# Side-chain changes in a minibinder against an Acetobacteraceae phosphotransferase

The target is a phosphotransferase from Acetobacteraceae, and the sequence used may represent one domain of it. Its site comprises an exposed strand, a neighbouring helix and nearby loops.

Target sequence: MLDRAAILEKIPHKGQSCLLDVCSSWTDDTLTALTRVHLIPDNPLRHDGRLGVLVGAEMAMQAAALHGAVTGALNATTIGYLASLRDLEPRCDRLDRAAYGTLTISVRREQKDSAGMVYSFTVCSQLEEPLLTGRGIVMFRAMPPLGALAV

Starting binder, 65 residues: MKRVRFTIDGDEVEVEEDNGVYSIDSEDMQISVLILEIALDIFEDGEISESDYAEIPSLSYEVLN

This is the structural model for those sequences.
């Protein structure tokens, strides 16, 4: 289990841009995270008084980034960036319903090679109703270590 | 199959929809979410919300097919 402070240490998202509250479990190819940020009235991703269902894709890709970090696929010299979102199936129009309760964000790494990774994901209500499913393609980019730069 | 091509600061991004399944190729996660929300409004024959324009001021689009 990783709390929000531990999540913030492992992914590049800072402060309120981090959409995950807890990582409840992870394996070599899966991660489960929990969040209630969809219920915060002042959420900056809210538009026209609602938090749209497709914000769930950002939640899922943050969970994928966390999985990459805890498994070592992503680190200070190998960063990932989004290349595409595929097979997105919204099952509702918005996330900010009190009846949904705590959301469960589940990701699975379906593929990994030298160029990147493919994650499938599901966002569920606390009653395990699917709200959004899809896949994200992450590409790797090498970053030079800070100590490699000449002064 | 429905397709919309968005242009943002001269860069093109396409959203595809087939039977309620959506895909987008974009390297910017926040922009991808906004573009998908706009595409959903377009595909439902609704209008684009003014807040979507405020988030992406150089946005234009072309419905394909």
């Amino acid at each position: 289990m990783l709390d929000r402070a531990a999540i913030l240490e492992k992914i590049p998202h800072k402060g309120q841009s981090c959409l995950l509250d807890v990582c409840s479990s992870w394996t070599d190819d899966t991660l489960t995270a929990l969040t209630r940020v969809h219920l915060i009235p002042d959420n900056p991703l809210r538009h026209d008084g609602r938090l749209g269902v497709l914000v769930g894709a950002e939640m899922a890709m943050q969970a994928a980034a966390l999985h990459g970090a805890v498994t070592g696929a992503l680190n200070a010299t190998t960063i990932g960036y989004l290349a595409s979102l595929r097979d997105l199936e919204p099952r509702c129009d918005r996330l900010d319903r009190a009846a949904y309760g705590t959301l469960t964000i589940s990701v699975r790494r379906e593929q990994k090679d030298s160029a990147g990774m493919v994650y499938s994901f599901t966002v569920c209500s606390q009653l395990e109703e699917p709200l959004l499913t899809g896949r994200g393609i992450v590409m790797f980019r090498a970053m030079p270590p800070l100590g490699a730069l000449a002064v | 199959m429905k397709r919309v091509r968005f242009t943002i600061d001269g860069d093109e991004v396409e959203v595809e929809e087939d039977n309620g399944v959506y895909s987008i190729d974009s390297e910017d996660m926040q922009i991808s979410v906004l573009i998908l929300e706009i595409a959903l409004d377009i595909f439902e024959d609704g209008e684009i919300s003014e807040s979507d324009y405020a988030e992406i001021p150089s946005l234009s689009y072309e419905v394909l097919n």

In the starting design, the binder's third strand pairs with the target strand that runs from Tyr81 to Pro90. Its first helix rests against target Leu54 and Val55, and its second reaches target His47. All structures and effects described here are computed predictions, not measurements. Each variant is compared with the baseline, the best design up to that point. Changed residues always belong to the binder.

## 1. Glycine 20 to alanine, tyrosine 22 to asparagine, valine 33 to methionine

Gly20 grazes target Leu88, Glu89 and Pro90. Tyr22 forms backbone hydrogen bonds with target Asp87 and Leu88 and lies against Pro90, while Val33 contacts target Leu54 and Val55. Next to the baseline, this variant is predicted to bind far worse. No reliable pose emerges. Losing the aromatic ring beside Pro90 may contribute, but the three effects cannot be separated.

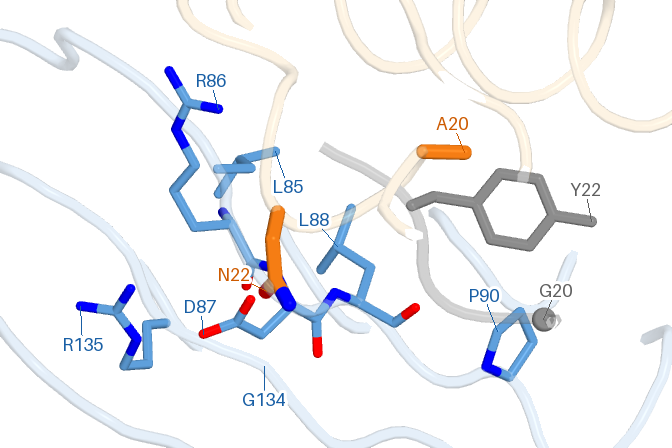
Asn22 and Ala20 on the baseline pose near target Asp87, Leu88 and Pro90, with old side chains gray, new ones orange and target residues blue. Dashes in these pictures mark polar contacts in a single prediction; only those that persist from model to model count as bonds in the text.

## 2. Tyrosine 22 to histidine, serine 23 to glycine, aspartate 25 to alanine

Besides Tyr22, this variant alters Ser23, which contacts target Arg86 and hydrogen-bonds to the Asp87 backbone, and Asp25, which touches target Ser84 and forms a salt bridge with Arg86. The modelled variant binds far worse. It cannot be placed with confidence. Alanine cannot form the salt bridge and glycine tends to loosen strands, so several causes are plausible.

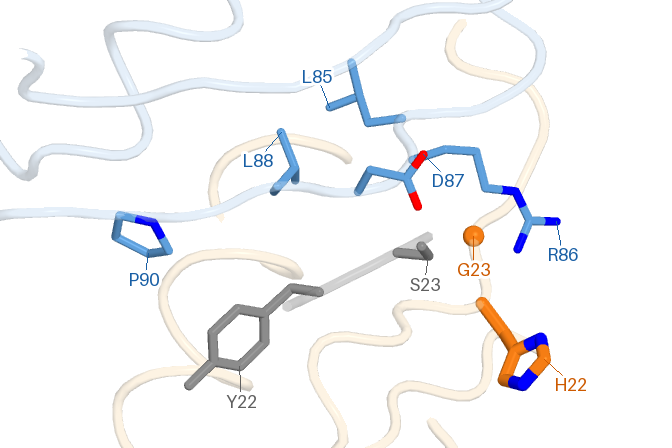
His22 and Gly23 overlaid on the baseline pose beside target Arg86, Asp87, Leu88 and Pro90.

## 3. Glutamate 55 to lysine

Glu55, in the second helix, rests against target His47. With lysine, the predicted interface is about as good as the baseline's. Lys55 keeps that contact and adds a salt bridge to target Asp48, while binder Leu40 loses touch with target Leu54. An exposed ion pair may be worth little in water. The change is not kept.

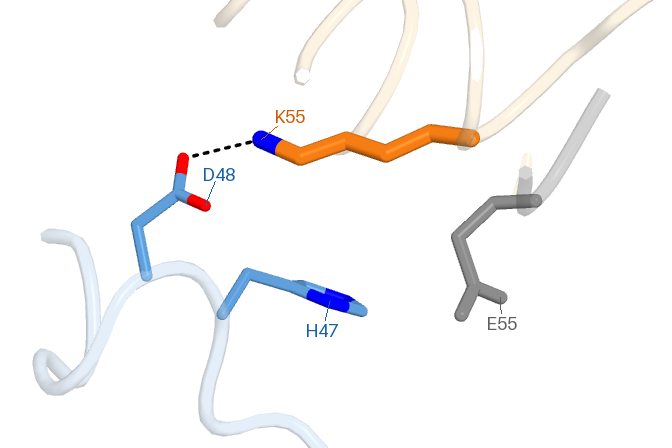
Glutamate 55 to lysine, beside target His47 and Asp48.

## 4. Glycine 20 to proline, serine 23 to asparagine, isoleucine 24 to asparagine

Gly20 and Ser23 flank the Tyr22 contact, and Ile24 meets target Leu85 through both backbone hydrogen bonding and side-chain packing. In silico, these changes should lower affinity sharply. The pose becomes uncertain. Proline restricts the loop and asparagine is a poor partner for leucine, though no change is tested alone here.

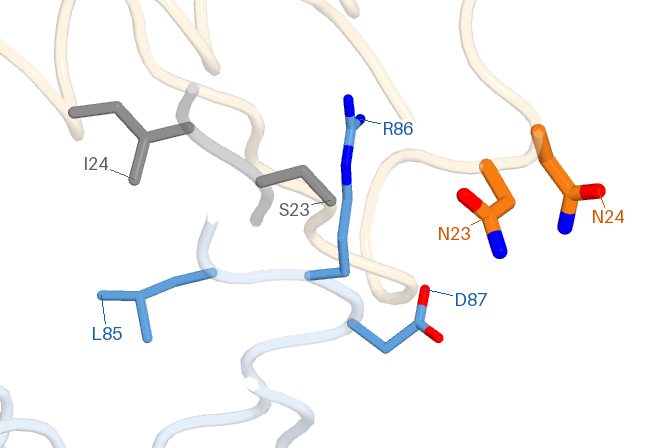
Asn23 and Asn24 overlaid on the baseline pose beside target Leu85, Arg86 and Asp87.

## 5. Glutamate 16 to tyrosine, tyrosine 22 to glutamate, glutamate 37 to aspartate

Glu16 only brushes target Arg86, Tyr22 covers target Pro90, and Glu37 contacts target Leu54. When all three are changed, predicted binding drops steeply. No dependable complex results. Glu22 would bring negative charge near target Asp87 and Glu89, which may be unfavorable. All three variants replacing Tyr22 fare badly, but each carries other changes.

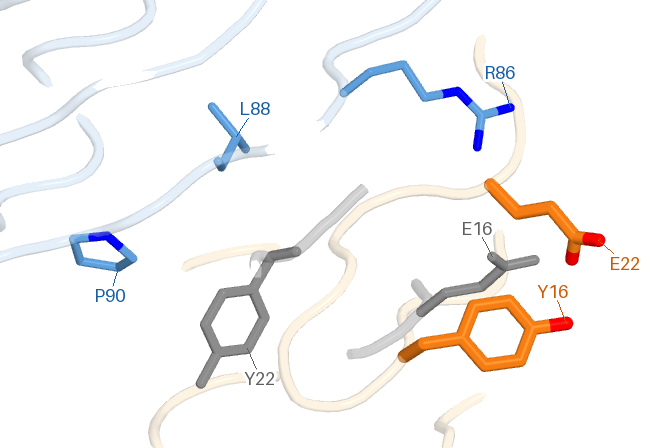
Glu22 and Tyr16 overlaid on the baseline pose near target Arg86, Leu88 and Pro90.

## 6. Serine 51 to threonine

Ser51, in the second helix, lies just within reach of target Asp48. Compared with the baseline, the threonine variant is expected to bind equally well. Thr51 makes fuller contact with Asp48, but one added methyl group at the rim apparently matters little. Serine stays.

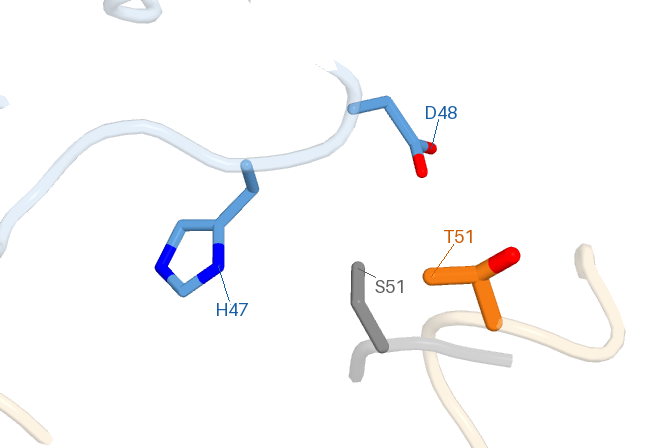
Serine 51 to threonine, near target His47 and Asp48.

## 7. Methionine 29 to arginine

Met29 reaches from a loop to target Ala57, Glu58, Met61, Leu82 and Leu85. The arginine variant is predicted to bind better. Arg29 gives up that packing and only skims target Tyr81 and Leu82. Binder Gln30 replaces Glu27 against Tyr81, Asp25 gains a hydrogen bond to target Ser84 and closer contact with Arg86, and Ser23 loses its bond to target Asp87. The benefit may come from this resettling, since arginine itself contributes little contact. This variant becomes the baseline.

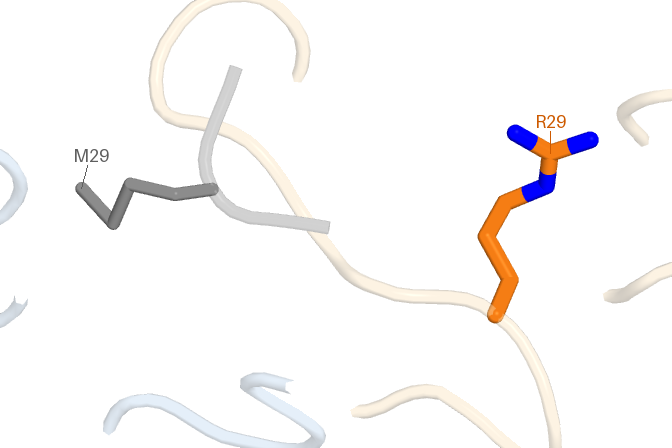
Methionine 29 to arginine, with the earlier binder overlaid on the new pose and no target residue close enough to draw.

## 8. Leucine 36 to tyrosine

Leu36, in the first helix, now sits against target Leu54. In the model, tyrosine gives a weaker interface than the baseline's. Tyr36 contacts target Leu54 and Val55 and hydrogen-bonds to their backbone, while binder Asp25 loses its packing against target Arg86. The larger ring may disturb the fit, although the contacts do not clearly explain the decline. Leucine is retained.

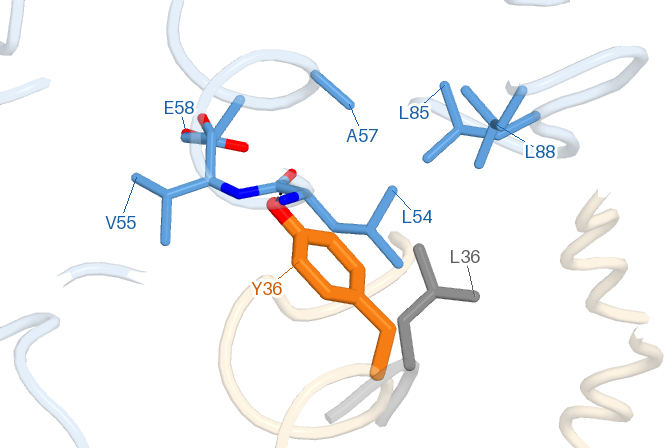
Leucine 36 to tyrosine, among target Leu54, Val55, Leu85 and Leu88.

## 9. Isoleucine 31 to proline

Ile31 forms a backbone hydrogen bond with target Leu82 and lies along Leu82, Ala83, Ser84 and Leu85. Computationally, proline here should reduce affinity. Pro31 touches only Leu82 and loses the hydrogen bond, consistent with its lack of an amide hydrogen. New backbone bonds from binder Asp28 and Arg29 to target Tyr81 apparently do not compensate, and the change is dropped.

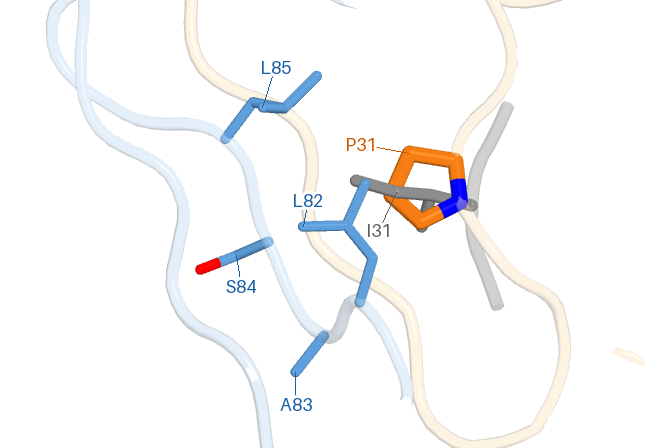
Isoleucine 31 to proline, along target Leu82 to Leu85.

## 10. Isoleucine 24 to valine, arginine 29 to tryptophan, leucine 36 to glutamine

Ile24 pairs with target Leu85, Arg29 skims target Tyr81 and Leu82, and Leu36 contacts target Leu54. With these changes, predicted binding falls greatly. The prediction settles on no convincing pose. Two hydrophobic side chains become smaller or polar and a bulky ring enters the loop, and any of these could be responsible.

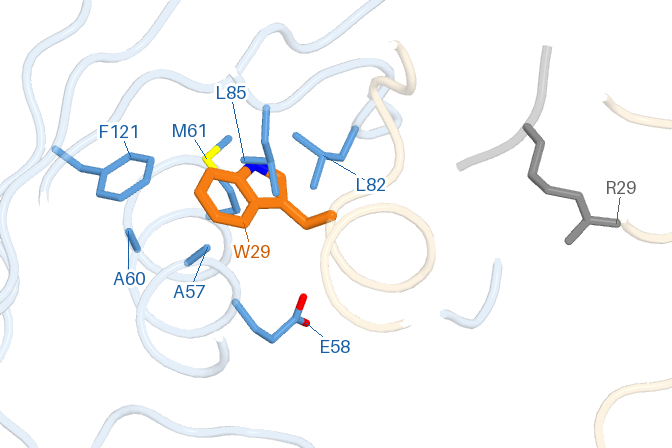
Arginine 29 to tryptophan, overlaid on the baseline pose near target Ala57, Glu58, Met61, Leu82 and Leu85.

## 11. Aspartate 25 to glutamate

Asp25 hydrogen-bonds to target Ser84 and forms a salt bridge with Arg86. Relative to the baseline, the glutamate variant has about the same predicted binding. Glu25 preserves the salt bridge and rests on Ser84 without the hydrogen bond, while binder Ser23 loses contact with Arg86. Charge seems to matter more than length here. The baseline stands.

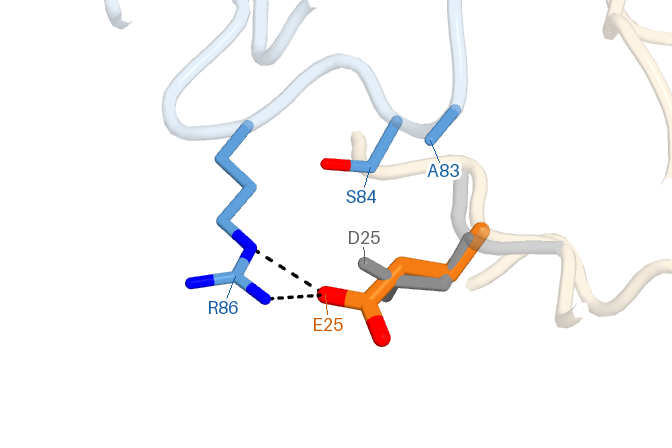
Aspartate 25 to glutamate, beside target Ala83, Ser84 and Arg86.

## 12. Alanine 39 to glycine

Ala39, in the first helix, has no consistent contact with the target. The glycine variant binds better in the model. Gly39 has no consistent contact either, so the contacts do not explain the gain, and glycine ordinarily destabilizes helices. The change is carried forward.

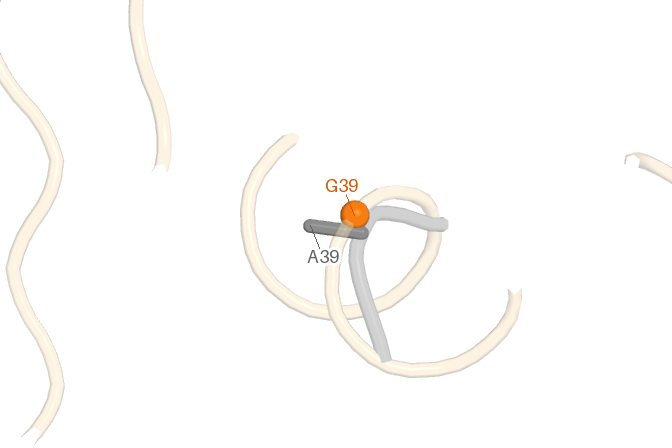
Alanine 39 to glycine, with no target residue close enough to draw.

## 13. Serine 58 to glycine

Ser58 occupies a loop and makes no lasting target contact. The computed interface with glycine is comparable to the baseline's. Gly58 also stays clear of the target, which probably accounts for the indifference. Serine is kept.

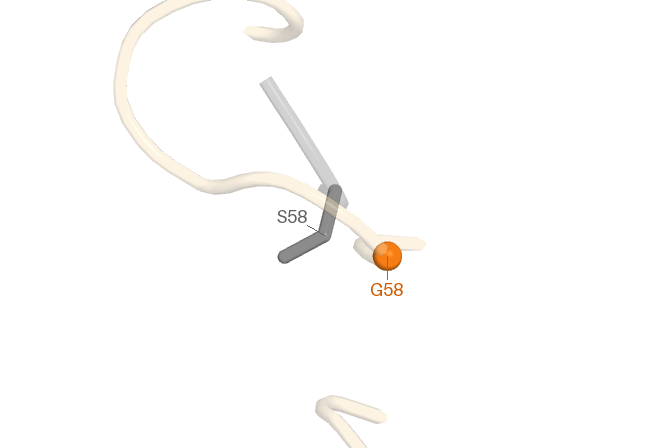
Serine 58 to glycine, with no target residue within drawing distance.

## 14. Isoleucine 31 to proline, with Gly39 present

In the current baseline, Ile31 still bonds to the backbone of target Leu82 and spans Leu82 to Leu85. In silico, proline should weaken affinity greatly. Pro31 reaches only Leu82 and Ala83, the backbone bond disappears, and binder Ser26 loses a side-chain hydrogen bond to target Ala83. Both proline variants suggest that this position needs its backbone bond, its broad packing, or both.

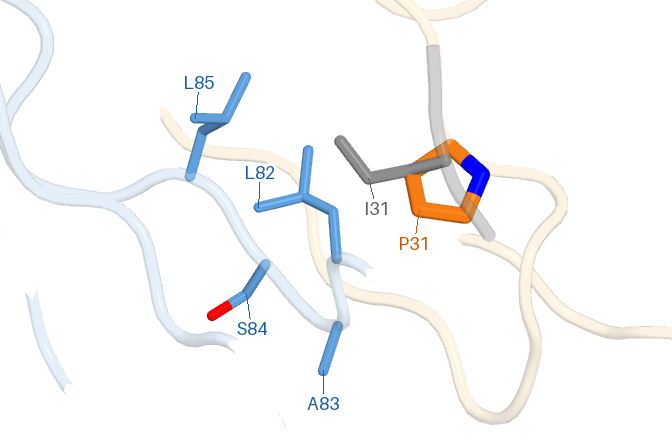
Isoleucine 31 to proline in the Gly39 design, along target Leu82 to Leu85.

## 15. Serine 26 to aspartate

Ser26 hydrogen-bonds to the backbone of target Ala83 through both its main chain and its hydroxyl. On changing it to aspartate, predicted binding goes down markedly. Only the main-chain bond survives, and binder Gln30 leaves target Tyr81, although binder Asp52 gains a hydrogen bond to target His47. A charged carboxylate is probably costly so close to the target backbone. Serine stays.

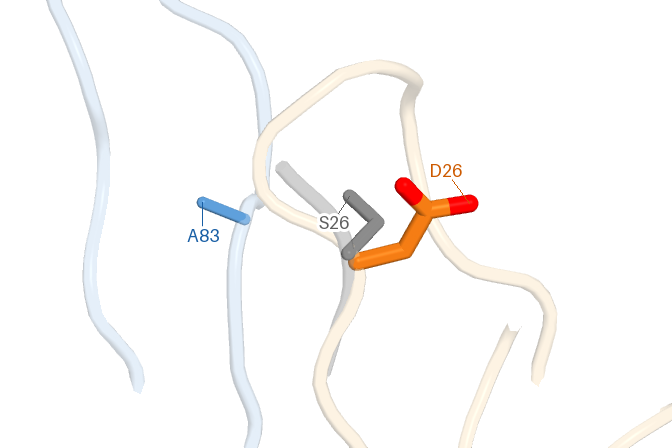
Serine 26 to aspartate, beside target Ala83.

## 16. Valine 21 to aspartate

Val21 lies against target Asp87 and Glu89. Next to the baseline, the aspartate variant is expected to bind far worse. It yields no trustworthy pose. Repulsion from the two target carboxylates is a likely cause, and aspartate also suits a strand less well than valine.

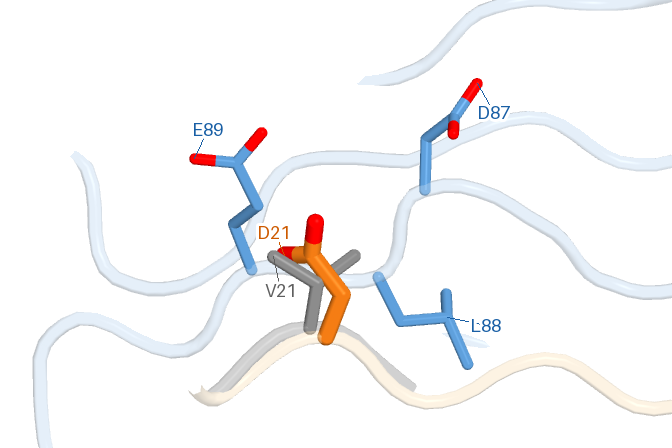
Valine 21 to aspartate, overlaid on the baseline pose beside target Asp87, Leu88 and Glu89.

## 17. Aspartate 25 to glutamate, aspartate 28 to valine, glutamate 55 to arginine

Asp25 engages target Ser84 and Arg86, Asp28 grazes target Arg141, and Glu55 has no stable target contact in this baseline. The variant is predicted to bind better. Glu25 keeps the Arg86 salt bridge, Val28 has no regular target contact, and Arg55 rests on target His47. Binder Asp52 gains a hydrogen bond to His47, while Ser26 loses its side-chain bond to target Ala83.

Glu25 alone was neutral on an earlier baseline, as was lysine at position 55, so no single change can be credited. Removing two negative charges near this partly acidic site may help. All three changes are carried forward.

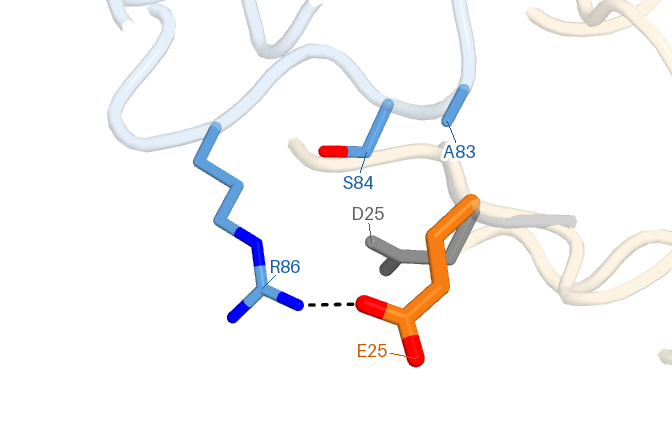
Aspartate 25 to glutamate within the triple variant, beside target Ala83, Ser84 and Arg86.

## 18. Isoleucine 24 to glutamine

Ile24 retains its backbone pairing and side-chain contact with target Leu85. The modelled interface with glutamine is far poorer than the baseline's. No credible pose is found. This single change suggests that Leu85 needs a hydrophobic, strand-favoring partner, in keeping with the earlier variant containing Asn24. Isoleucine is retained.

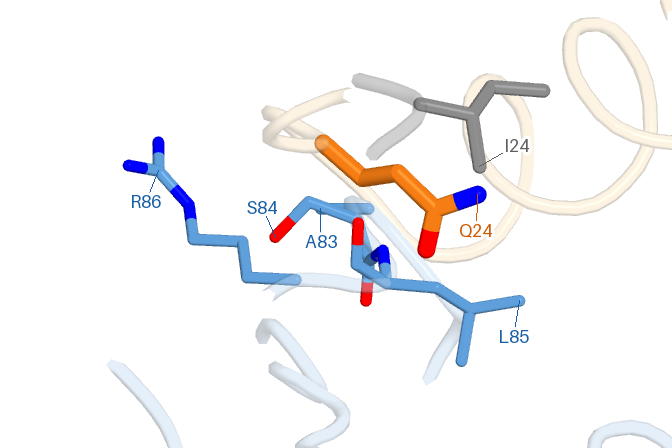
Isoleucine 24 to glutamine, overlaid on the baseline pose beside target Ala83 to Arg86.

## Final design and preferences of the site

The best design is variant 17, which differs from the start by Glu25, Val28, Arg29, Gly39 and Arg55. It has a confidently modelled interface and is predicted to bind far better than the starting binder.

Final sequence: MKRVRFTIDGDEVEVEEDNGVYSIESEVRQISVLILEIGLDIFEDGEISESDYARIPSLSYEVLN

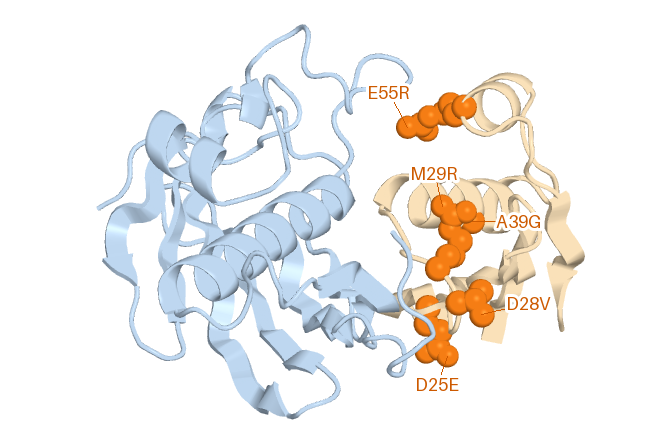
The final complex, with the target pale blue, the binder pale orange and side chains that differ from the start as orange spheres.

The predictions favor an intact backbone pairing along the target strand, with binder Tyr22, Ile24, Ser26 and Ile31 bonded to target Leu88, Leu85, Ala83 and Leu82, respectively. The preferred side chains are isoleucine at 24 and 31, uncharged valine at 21, small serine at 26, and either acid at 25 facing target Arg86. Tyrosine at 22 also appears useful, though it is never changed alone.

Against the target helix around Leu54, the favored design keeps the aliphatic Val33 and Leu36. Arginine is preferred to methionine at 29, and glycine to alanine at 39, for reasons the contacts leave unclear. Asp52 and Arg55 meet target His47, but added contacts with neighbouring Asp48 bring no predicted gain by themselves.

The models argue against aspartate at 21 or 26, a polar amide at 24, proline at 31 and tyrosine at 36. Every variant that replaces Val21, Tyr22 or Ile24 loses its dependable pose, which makes this strand the part most worth preserving.